# Editing an antibody Fv against N-acetylglutamate synthase

Our target was bacterial N-acetylglutamate synthase: MEHNLDGLRMNATSTSANGVVNAETVFEFHQEGDAVWASYAGGFIQYGFLVGTIEGNALQFKYCQRQNDGVLDGGSSVGEVQRNDGRTRIIERFDWASREGGGENIFEEIDDT

Our starting Fv, numbered sequentially along its heavy (H:) and light (L:) chains, with target residues left unprefixed, was: VH: QVQLVQSGAEVKKPGESVKVSCKASGYTILVYLVHWVRQAPGQGLEWMGWIDFYDDKTQYNEKFKGRVTITADKSTSTAYMELSSLRSEDTAVYYCARFDLEDAYWGQGTTVTVSS VL: DIQMTQSPSSLSASVGDRVTITCKASQNINTYVAWYQQKPGKAPKLLISSASTLSSGVPSRFSGSGSGTDFTLTISSLQPEDFATYFCQQQYDRPPTFGQGTKVEIK

Folding the sequences together gives this model.
Amino acid sequence: MEHNLDGLRMNATSTSANGVVNAETVFEFHQEGDAVWASYAGGFIQYGFLVGTIEGNALQFKYCQRQNDGVLDGGSSVGEVQRNDGRTRIIERFDWASREGGGENIFEEIDDT
Amino acid sequence: QVQLVQSGAEVKKPGESVKVSCKASGYTILVYLVHWVRQAPGQGLEWMGWIDFYDDKTQYNEKFKGRVTITADKSTSTAYMELSSLRSEDTAVYYCARFDLEDAYWGQGTTVTVSS
Amino acid sequence: DIQMTQSPSSLSASVGDRVTITCKASQNINTYVAWYQQKPGKAPKLLISSASTLSSGVPSRFSGSGSGTDFTLTISSLQPEDFATYFCQQQYDRPPTFGQGTKVEIK
């Protein structure tokens, strides 16, 4: 199954322990071929960026971010891209590199209005 | 459909080792951890450890440190749990499982009986 | 590790009874609690995720509630197929941890 994330705006609607993104954090995705990247901001995130690769339903990426309190964080993630009723969801599992721990996020597509 | 299919029942003597397999299918295996959980007869669920198919990282319950080894083979989508130096109190059903924030999937269980 | 304390450890009830089972977490875990049903010789079956979301195919007589540290599973009208053992599990932080279980028996 081929996915195209280009131009999608998504937010984190569910976040387990150790995650700092939330529903106010907006991800703006881009894709060219199997290359994926995004910028994100909102909630506790001042500047965030990710780069990665998509193959089938599997997305893997590295991320880095500056938080509103000035903390610099980064890590890696793997995600499963899903289509539900014509809308894209991403089930993401992340692992920090800048600190210990990891967690899970669910990203949902934001309506264009 | 998500499936976790485990190897068959084992009968072992104290001091031996057992290796249980768990073949995963129907989902993107690199995204989700595979957990191992056991249940002794009439007892609750006891978490043993997890493995990450993506990088083979593991975490083990300290209770089993030194006796449990969890491995994965990406090419066959199969996780393995090996428990060494078996004792009678290791008699249990051993499950592999996938947990996430919305769903949970369990293998059918593998009964391991340790008897002298 | 986050500890889950489940009560009662067992109860006896009749068909048609309202049954309530509780779990308490050792710290705030938001709503990240799952509830499972387990029948003898079978793997646990997911009933409720995220404290209150009914899993697909689970009858509406099952419901979950709570947030923070205190969580409840309710069976509004117990049916013969509901005699089983029930477990809570936190999914907030690794490692996942389980309550000790509640055995629901026929009276």

Every structure here was modeled, and every binding outcome is a prediction drawn from those models rather than a measurement.

## 1. Mutant H:Y32I + H:E102P

We begin with H:Y32I + H:E102P, where the predicted effect on binding was strongly unfavorable. In the starting design, H:Y32 in CDR-H1 hydrogen-bonded to E80 and packed against E80 and I91, while H:E102 in CDR-H3 formed a salt bridge with R89. The mutant could not be placed reliably, and we could not single out either edit.

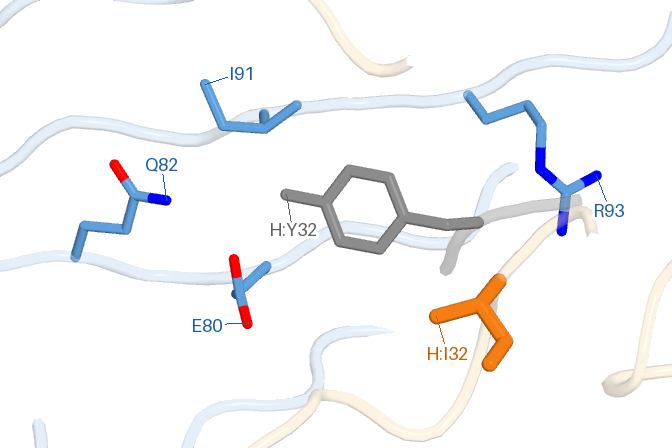
H:Y32I overlaid on the earlier pose, with the old side chain gray, the new one orange, and target E80, Q82, I91 and R93 blue. Each close-up shows one of several predicted models, with close polar atoms joined by dashes; the text goes by what most predictions agree on, which may be fewer bonds.

## 2. Mutant H:L33T + L:Y32D

Computationally, the binder carrying H:L33T + L:Y32D bound far worse than the start. H:L33 had rested against R93, and L:Y32 against T15, hydrogen-bonding to its backbone. Smaller, polar replacements may have sacrificed that packing, but no dependable pose emerged to tell us.

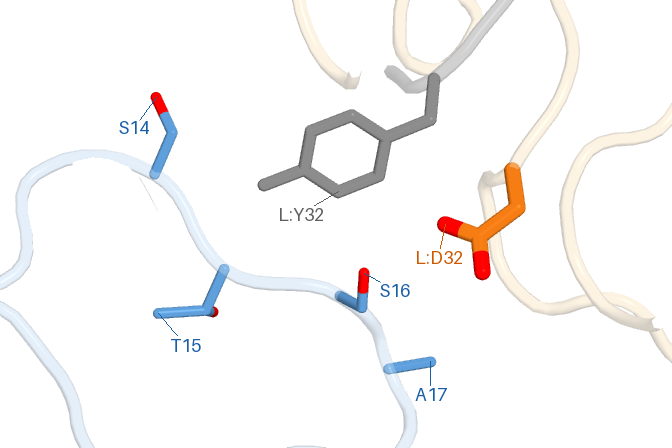
L:Y32D beside target S14, T15, S16 and A17.

## 3. Mutant H:L30I

Judged against the start, H:L30I improved predicted binding. This CDR-H1 residue kept its backbone hydrogen bond to R93 and added packing against Q60, so branching nearer the backbone perhaps suited that strand surface. Elsewhere, H:L101 gained contact with S14 and T15, while CDR-L3 lost contacts at S16 and A17. This became the running best.

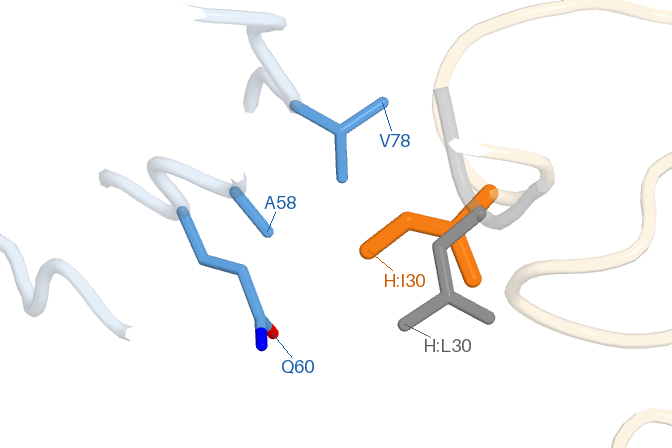
H:L30I with target A58, Q60 and V78.

## 4. Mutant H:E102P

With H:E102P alone added, the binder was expected to bind far worse. The glutamate had paired with R89 and leaned on I106; with proline, the model found no trustworthy pose. Proline restricts the backbone and lacks an amide hydrogen, so it may have distorted CDR-H3.

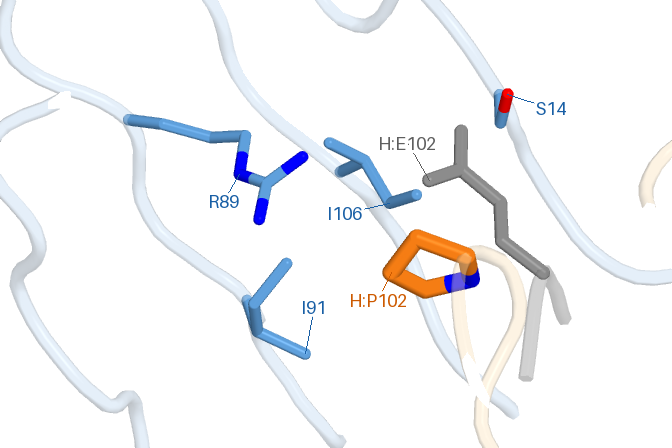
H:E102P with target S14, R89, I91 and I106.

## 5. Mutant H:T28V + H:D55K + L:N30S

The outcome of H:T28V + H:D55K + L:N30S was a predicted gain in binding. H:V28 gave up threonine's side-chain hydrogen bond to E80, kept the backbone one, and added packing against N57. In CDR-H2, H:D55 had lacked a steady partner, whereas lysine hydrogen-bonded to S76 and formed a salt bridge with D95. Light-chain position 30 stayed unengaged. The charge reversal plausibly helped, though it was not isolated, and all three edits were carried forward.

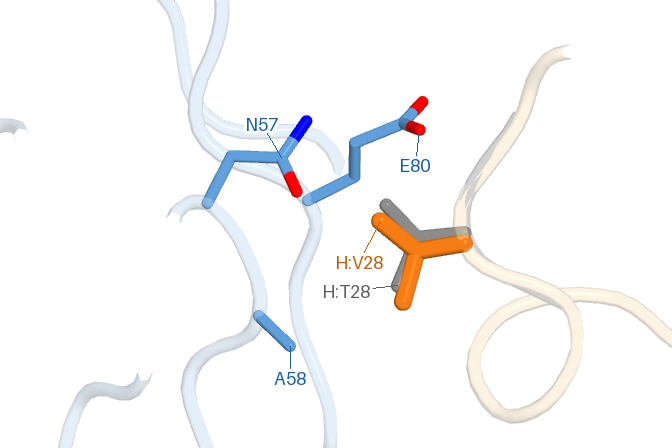
H:T28V with target N57, A58 and E80.

## 6. Mutant H:V28I + H:L33F + H:E102I

In the H:V28I + H:L33F + H:E102I mutant, modeled binding was about as strong as in the running best. H:I28 lost the backbone bond to E80, and H:F33 still lay against R93. H:I102 traded its polar bonds for packing against R89 and I91, suggesting that the R89 salt bridge was replaceable. These edits were not kept.

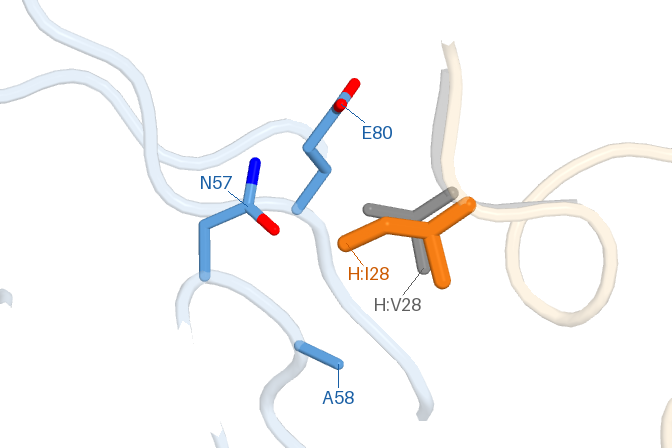
H:V28I with target N57, A58 and E80.

## 7. Mutant H:Y32Q

For H:Y32Q, the computed call on binding was strongly unfavorable. Tyrosine had offered both a hydrogen bond to E80 and a ring against E80 and I91; glutamine only grazed I91 and R93. Here we had a lone edit, and it suggested that polarity could not replace the ring's reach and flat surface.

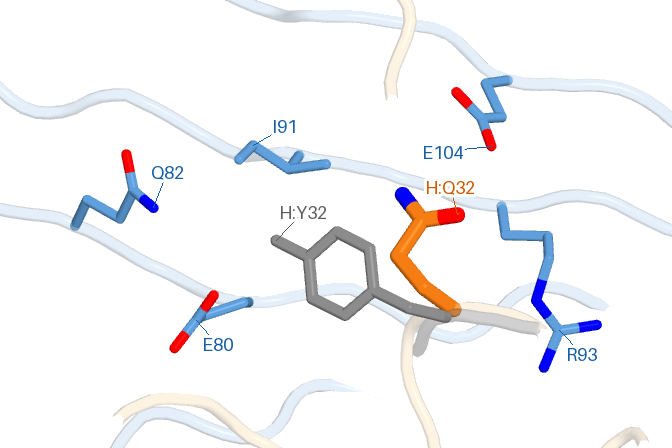
H:Y32Q among target E80, Q82, I91, R93 and E104.

## 8. Mutant H:V28L + H:L33E + H:L101Q

Computationally, H:V28L + H:L33E + H:L101Q bound far less well than the running best. H:L28 preserved valine's contacts, and H:E33 added a salt bridge to R93. H:Q101 hydrogen-bonded to the T15 and E104 backbones but lost leucine's packing against E104, N105 and I106. H:I30 also lost its bond to R93. Apparently, the new polar contacts could not repay those losses.

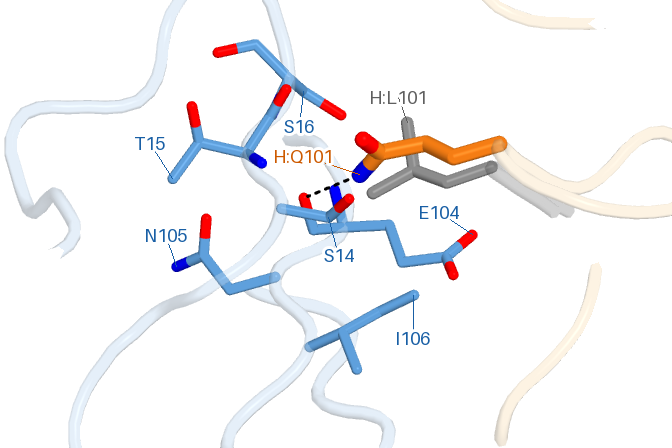
H:L101Q with target S14 to S16 and E104 to I106.

## 9. Mutant H:E102G + L:Y32I

Judged against the running best, H:E102G + L:Y32I conferred no real change in predicted binding. Glycine lost the bonds to R89 and S14, and isoleucine lost tyrosine's bonds to the T15 and A17 backbones. Meanwhile, L:Y92 and L:D93 regained contacts along S16 and A17, perhaps compensating. The running best stood.

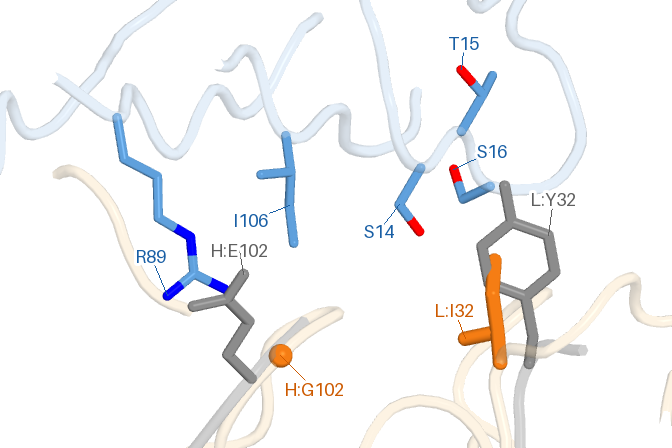
L:Y32I and H:E102G near target S14, T15, S16, R89 and I106, with the old binder overlaid on the new pose.

## 10. Mutant H:Y27W + L:Y92A

With H:Y27W + L:Y92A in place, the binder was predicted to bind worse. Heavy-chain position 27 only skimmed E80 with either ring, while alanine removed most of L:Y92's packing against A17. That loss seemed the likelier cause, although the bulkier tryptophan could have contributed.

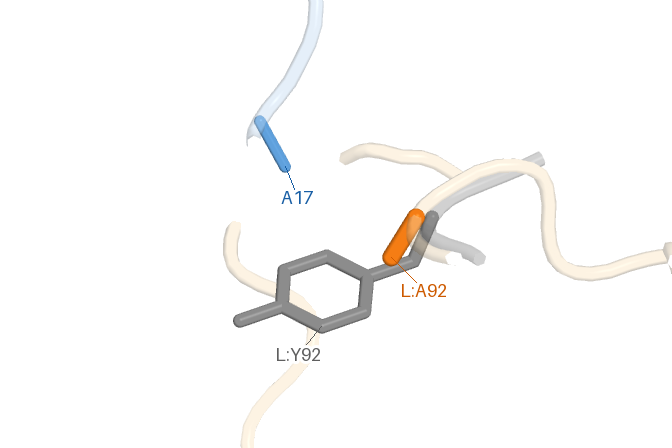
L:Y92A beside target A17.

## 11. Mutant H:T58A + L:P95L

The outcome of H:T58A + L:P95L was a gain in modeled binding. Neither position touched the target steadily, before or after. However, neighboring L:R94 recovered a salt bridge with D95 and hydrogen-bonded to the F94 backbone, despite approaching the positive R93, while H:K55 lost its bond to S76. The benefit was probably indirect, perhaps through repositioning CDR-L3. Both edits joined the running best.

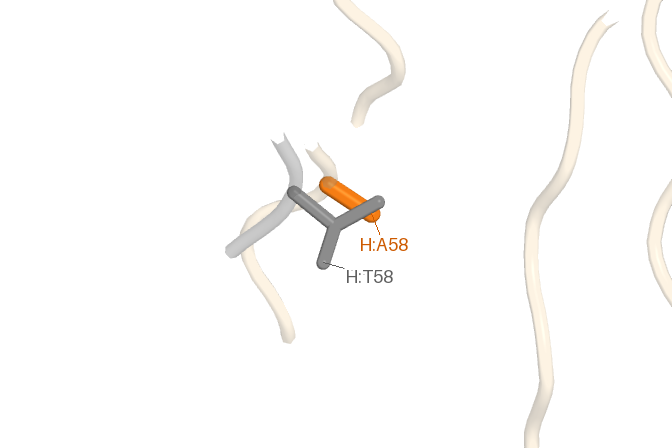
H:T58A, with no target residue close enough to draw.

## 12. Mutant H:Y32R + H:Y54I

In the H:Y32R + H:Y54I mutant, predicted binding was far weaker than in the running best. H:R32 left E80 and I91 for a salt bridge with E104, and H:I54 kept V78 but lost Q60. H:V28 also lost contact with N57 and E80. Although H:R98 now paired with E80, the added salt bridges apparently could not replace the tyrosines' fit.

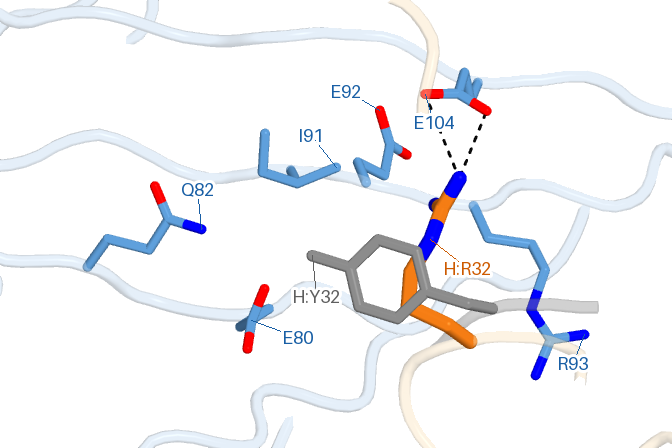
H:Y32R among target E80, Q82, I91, E92, R93 and E104.

## 13. Mutant H:Y54H + L:D93T

For H:Y54H + L:D93T, the computed call on binding was neutral. Histidine stayed against V78 but lost tyrosine's hydrogen bond and packing with Q60, while light-chain position 93 had no steady contact either way. Those Q60 contacts therefore looked dispensable, pointing toward H:Y32R as the previous mutant's main problem. Neither edit was retained.

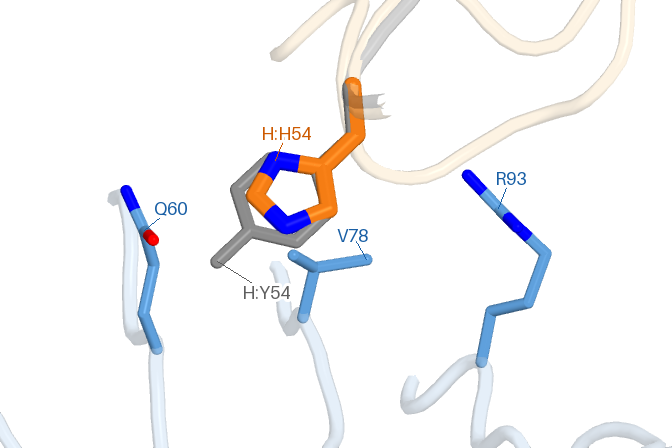
H:Y54H with target Q60, V78 and R93.

## 14. Mutant H:I29V + H:V34L

Computationally, the binder carrying H:I29V + H:V34L bound comparably to the running best. Neither position engaged the target steadily in either design, and these conservative hydrophobic swaps presumably preserved the shape of CDR-H1. The running best was unchanged.

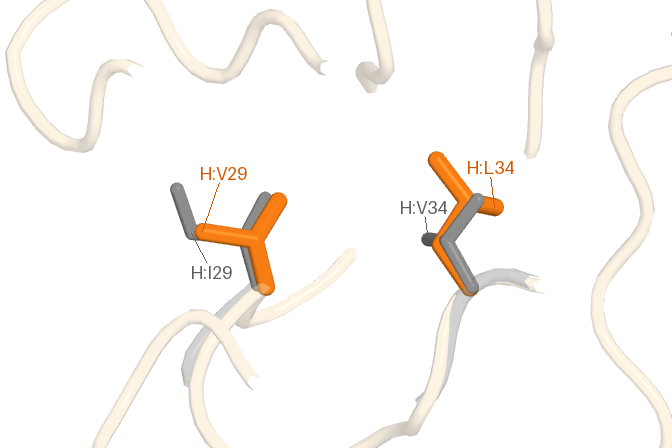
H:I29V and H:V34L, with no target residue close enough to draw.

## 15. Mutant H:Y32R + H:L101A + L:Y32I

Judged against the running best, H:Y32R + H:L101A + L:Y32I greatly diminished predicted binding. Arginine again exchanged E80 and I91 for E104. H:L101 had spanned S14, T15 and E104 to I106, whereas alanine merely brushed E104. L:I32 lost tyrosine's hold on T15 to A17. Several patches loosened together, so we could not apportion the cost.

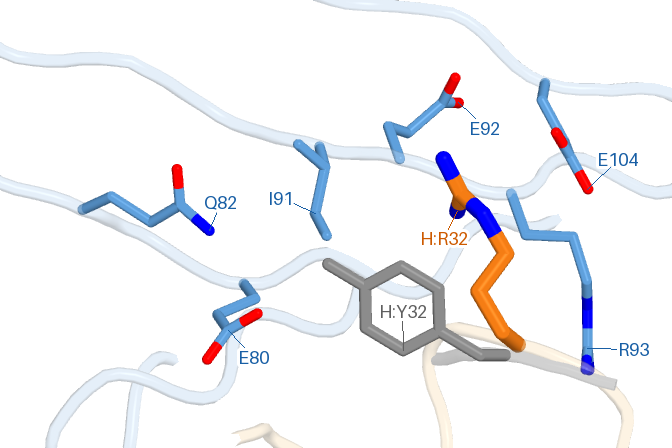
H:Y32R with target E80, Q82, I91, E92, R93 and E104.

## 16. Mutant H:L33Q + H:D52Q + L:Y32F

With H:L33Q + H:D52Q + L:Y32F in place, the binder was expected to bind far worse. H:Q33 replaced packing against R93 with a hydrogen bond, H:Q52 lost aspartate's salt bridge to R93, and the backbone bonds from H:I30 and H:V31 to that arginine disappeared. L:F32 kept its packing but, lacking the hydroxyl, lost its hydrogen bonds. Since mutant 9 had tolerated losing those, disruption around R93 seemed the likelier explanation.

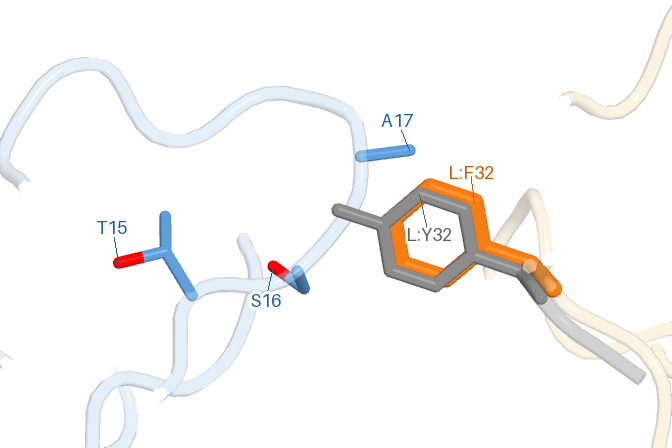
L:Y32F beside target T15, S16 and A17.

## What this target wants from a binder

The overall best was mutant 11, carrying H:T28V + H:L30I + H:D55K + H:T58A + L:N30S + L:P95L. Its interface was confidently modeled, and it was predicted to bind far better than the start.

Its sequence was: VH: QVQLVQSGAEVKKPGESVKVSCKASGYVIIVYLVHWVRQAPGQGLEWMGWIDFYKDKAQYNEKFKGRVTITADKSTSTAYMELSSLRSEDTAVYYCARFDLEDAYWGQGTTVTVSS VL: DIQMTQSPSSLSASVGDRVTITCKASQNISTYVAWYQQKPGKAPKLLISSASTLSSGVPSRFSGSGSGTDFTLTISSLQPEDFATYFCQQQYDRLPTFGQGTKVEIK

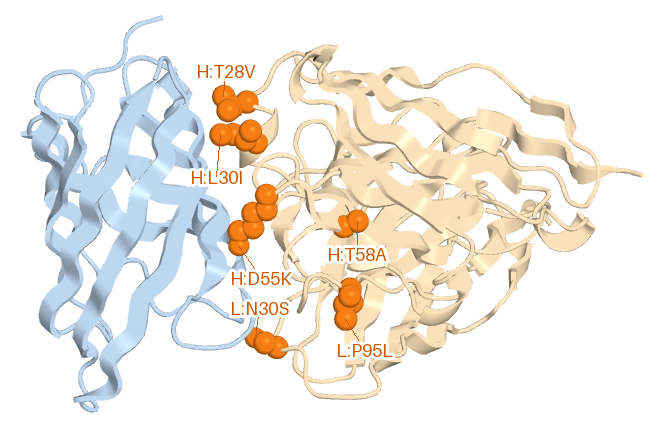
The final complex, with the target pale blue, the binder pale orange, and side chains that differ from the start as orange spheres.

So what should we take away? The predictions favored a CDR-H1 lying closely against the target's strands: tyrosine at H:32 for E80 and I91, and branched hydrophobic residues at H:28, H:30 and H:31, with backbone bonds to E80 and R93. Single edits supported H:Y32 and H:I30 most directly.

On the less certain evidence of combined edits, they favored leucine at H:101 for packing across the S14 and E104 strands, a hydrophobic H:33 and an acidic H:52 around R93, and tyrosine at L:92 against A17. Predicted gains also accompanied the pairing of H:K55 and L:R94 with D95.

The predictions argued against proline at H:102, although isoleucine and glycine were tolerated there in combination. They also disfavored replacing H:Y32, loosening the network around R93, and trading close packing for extra salt bridges.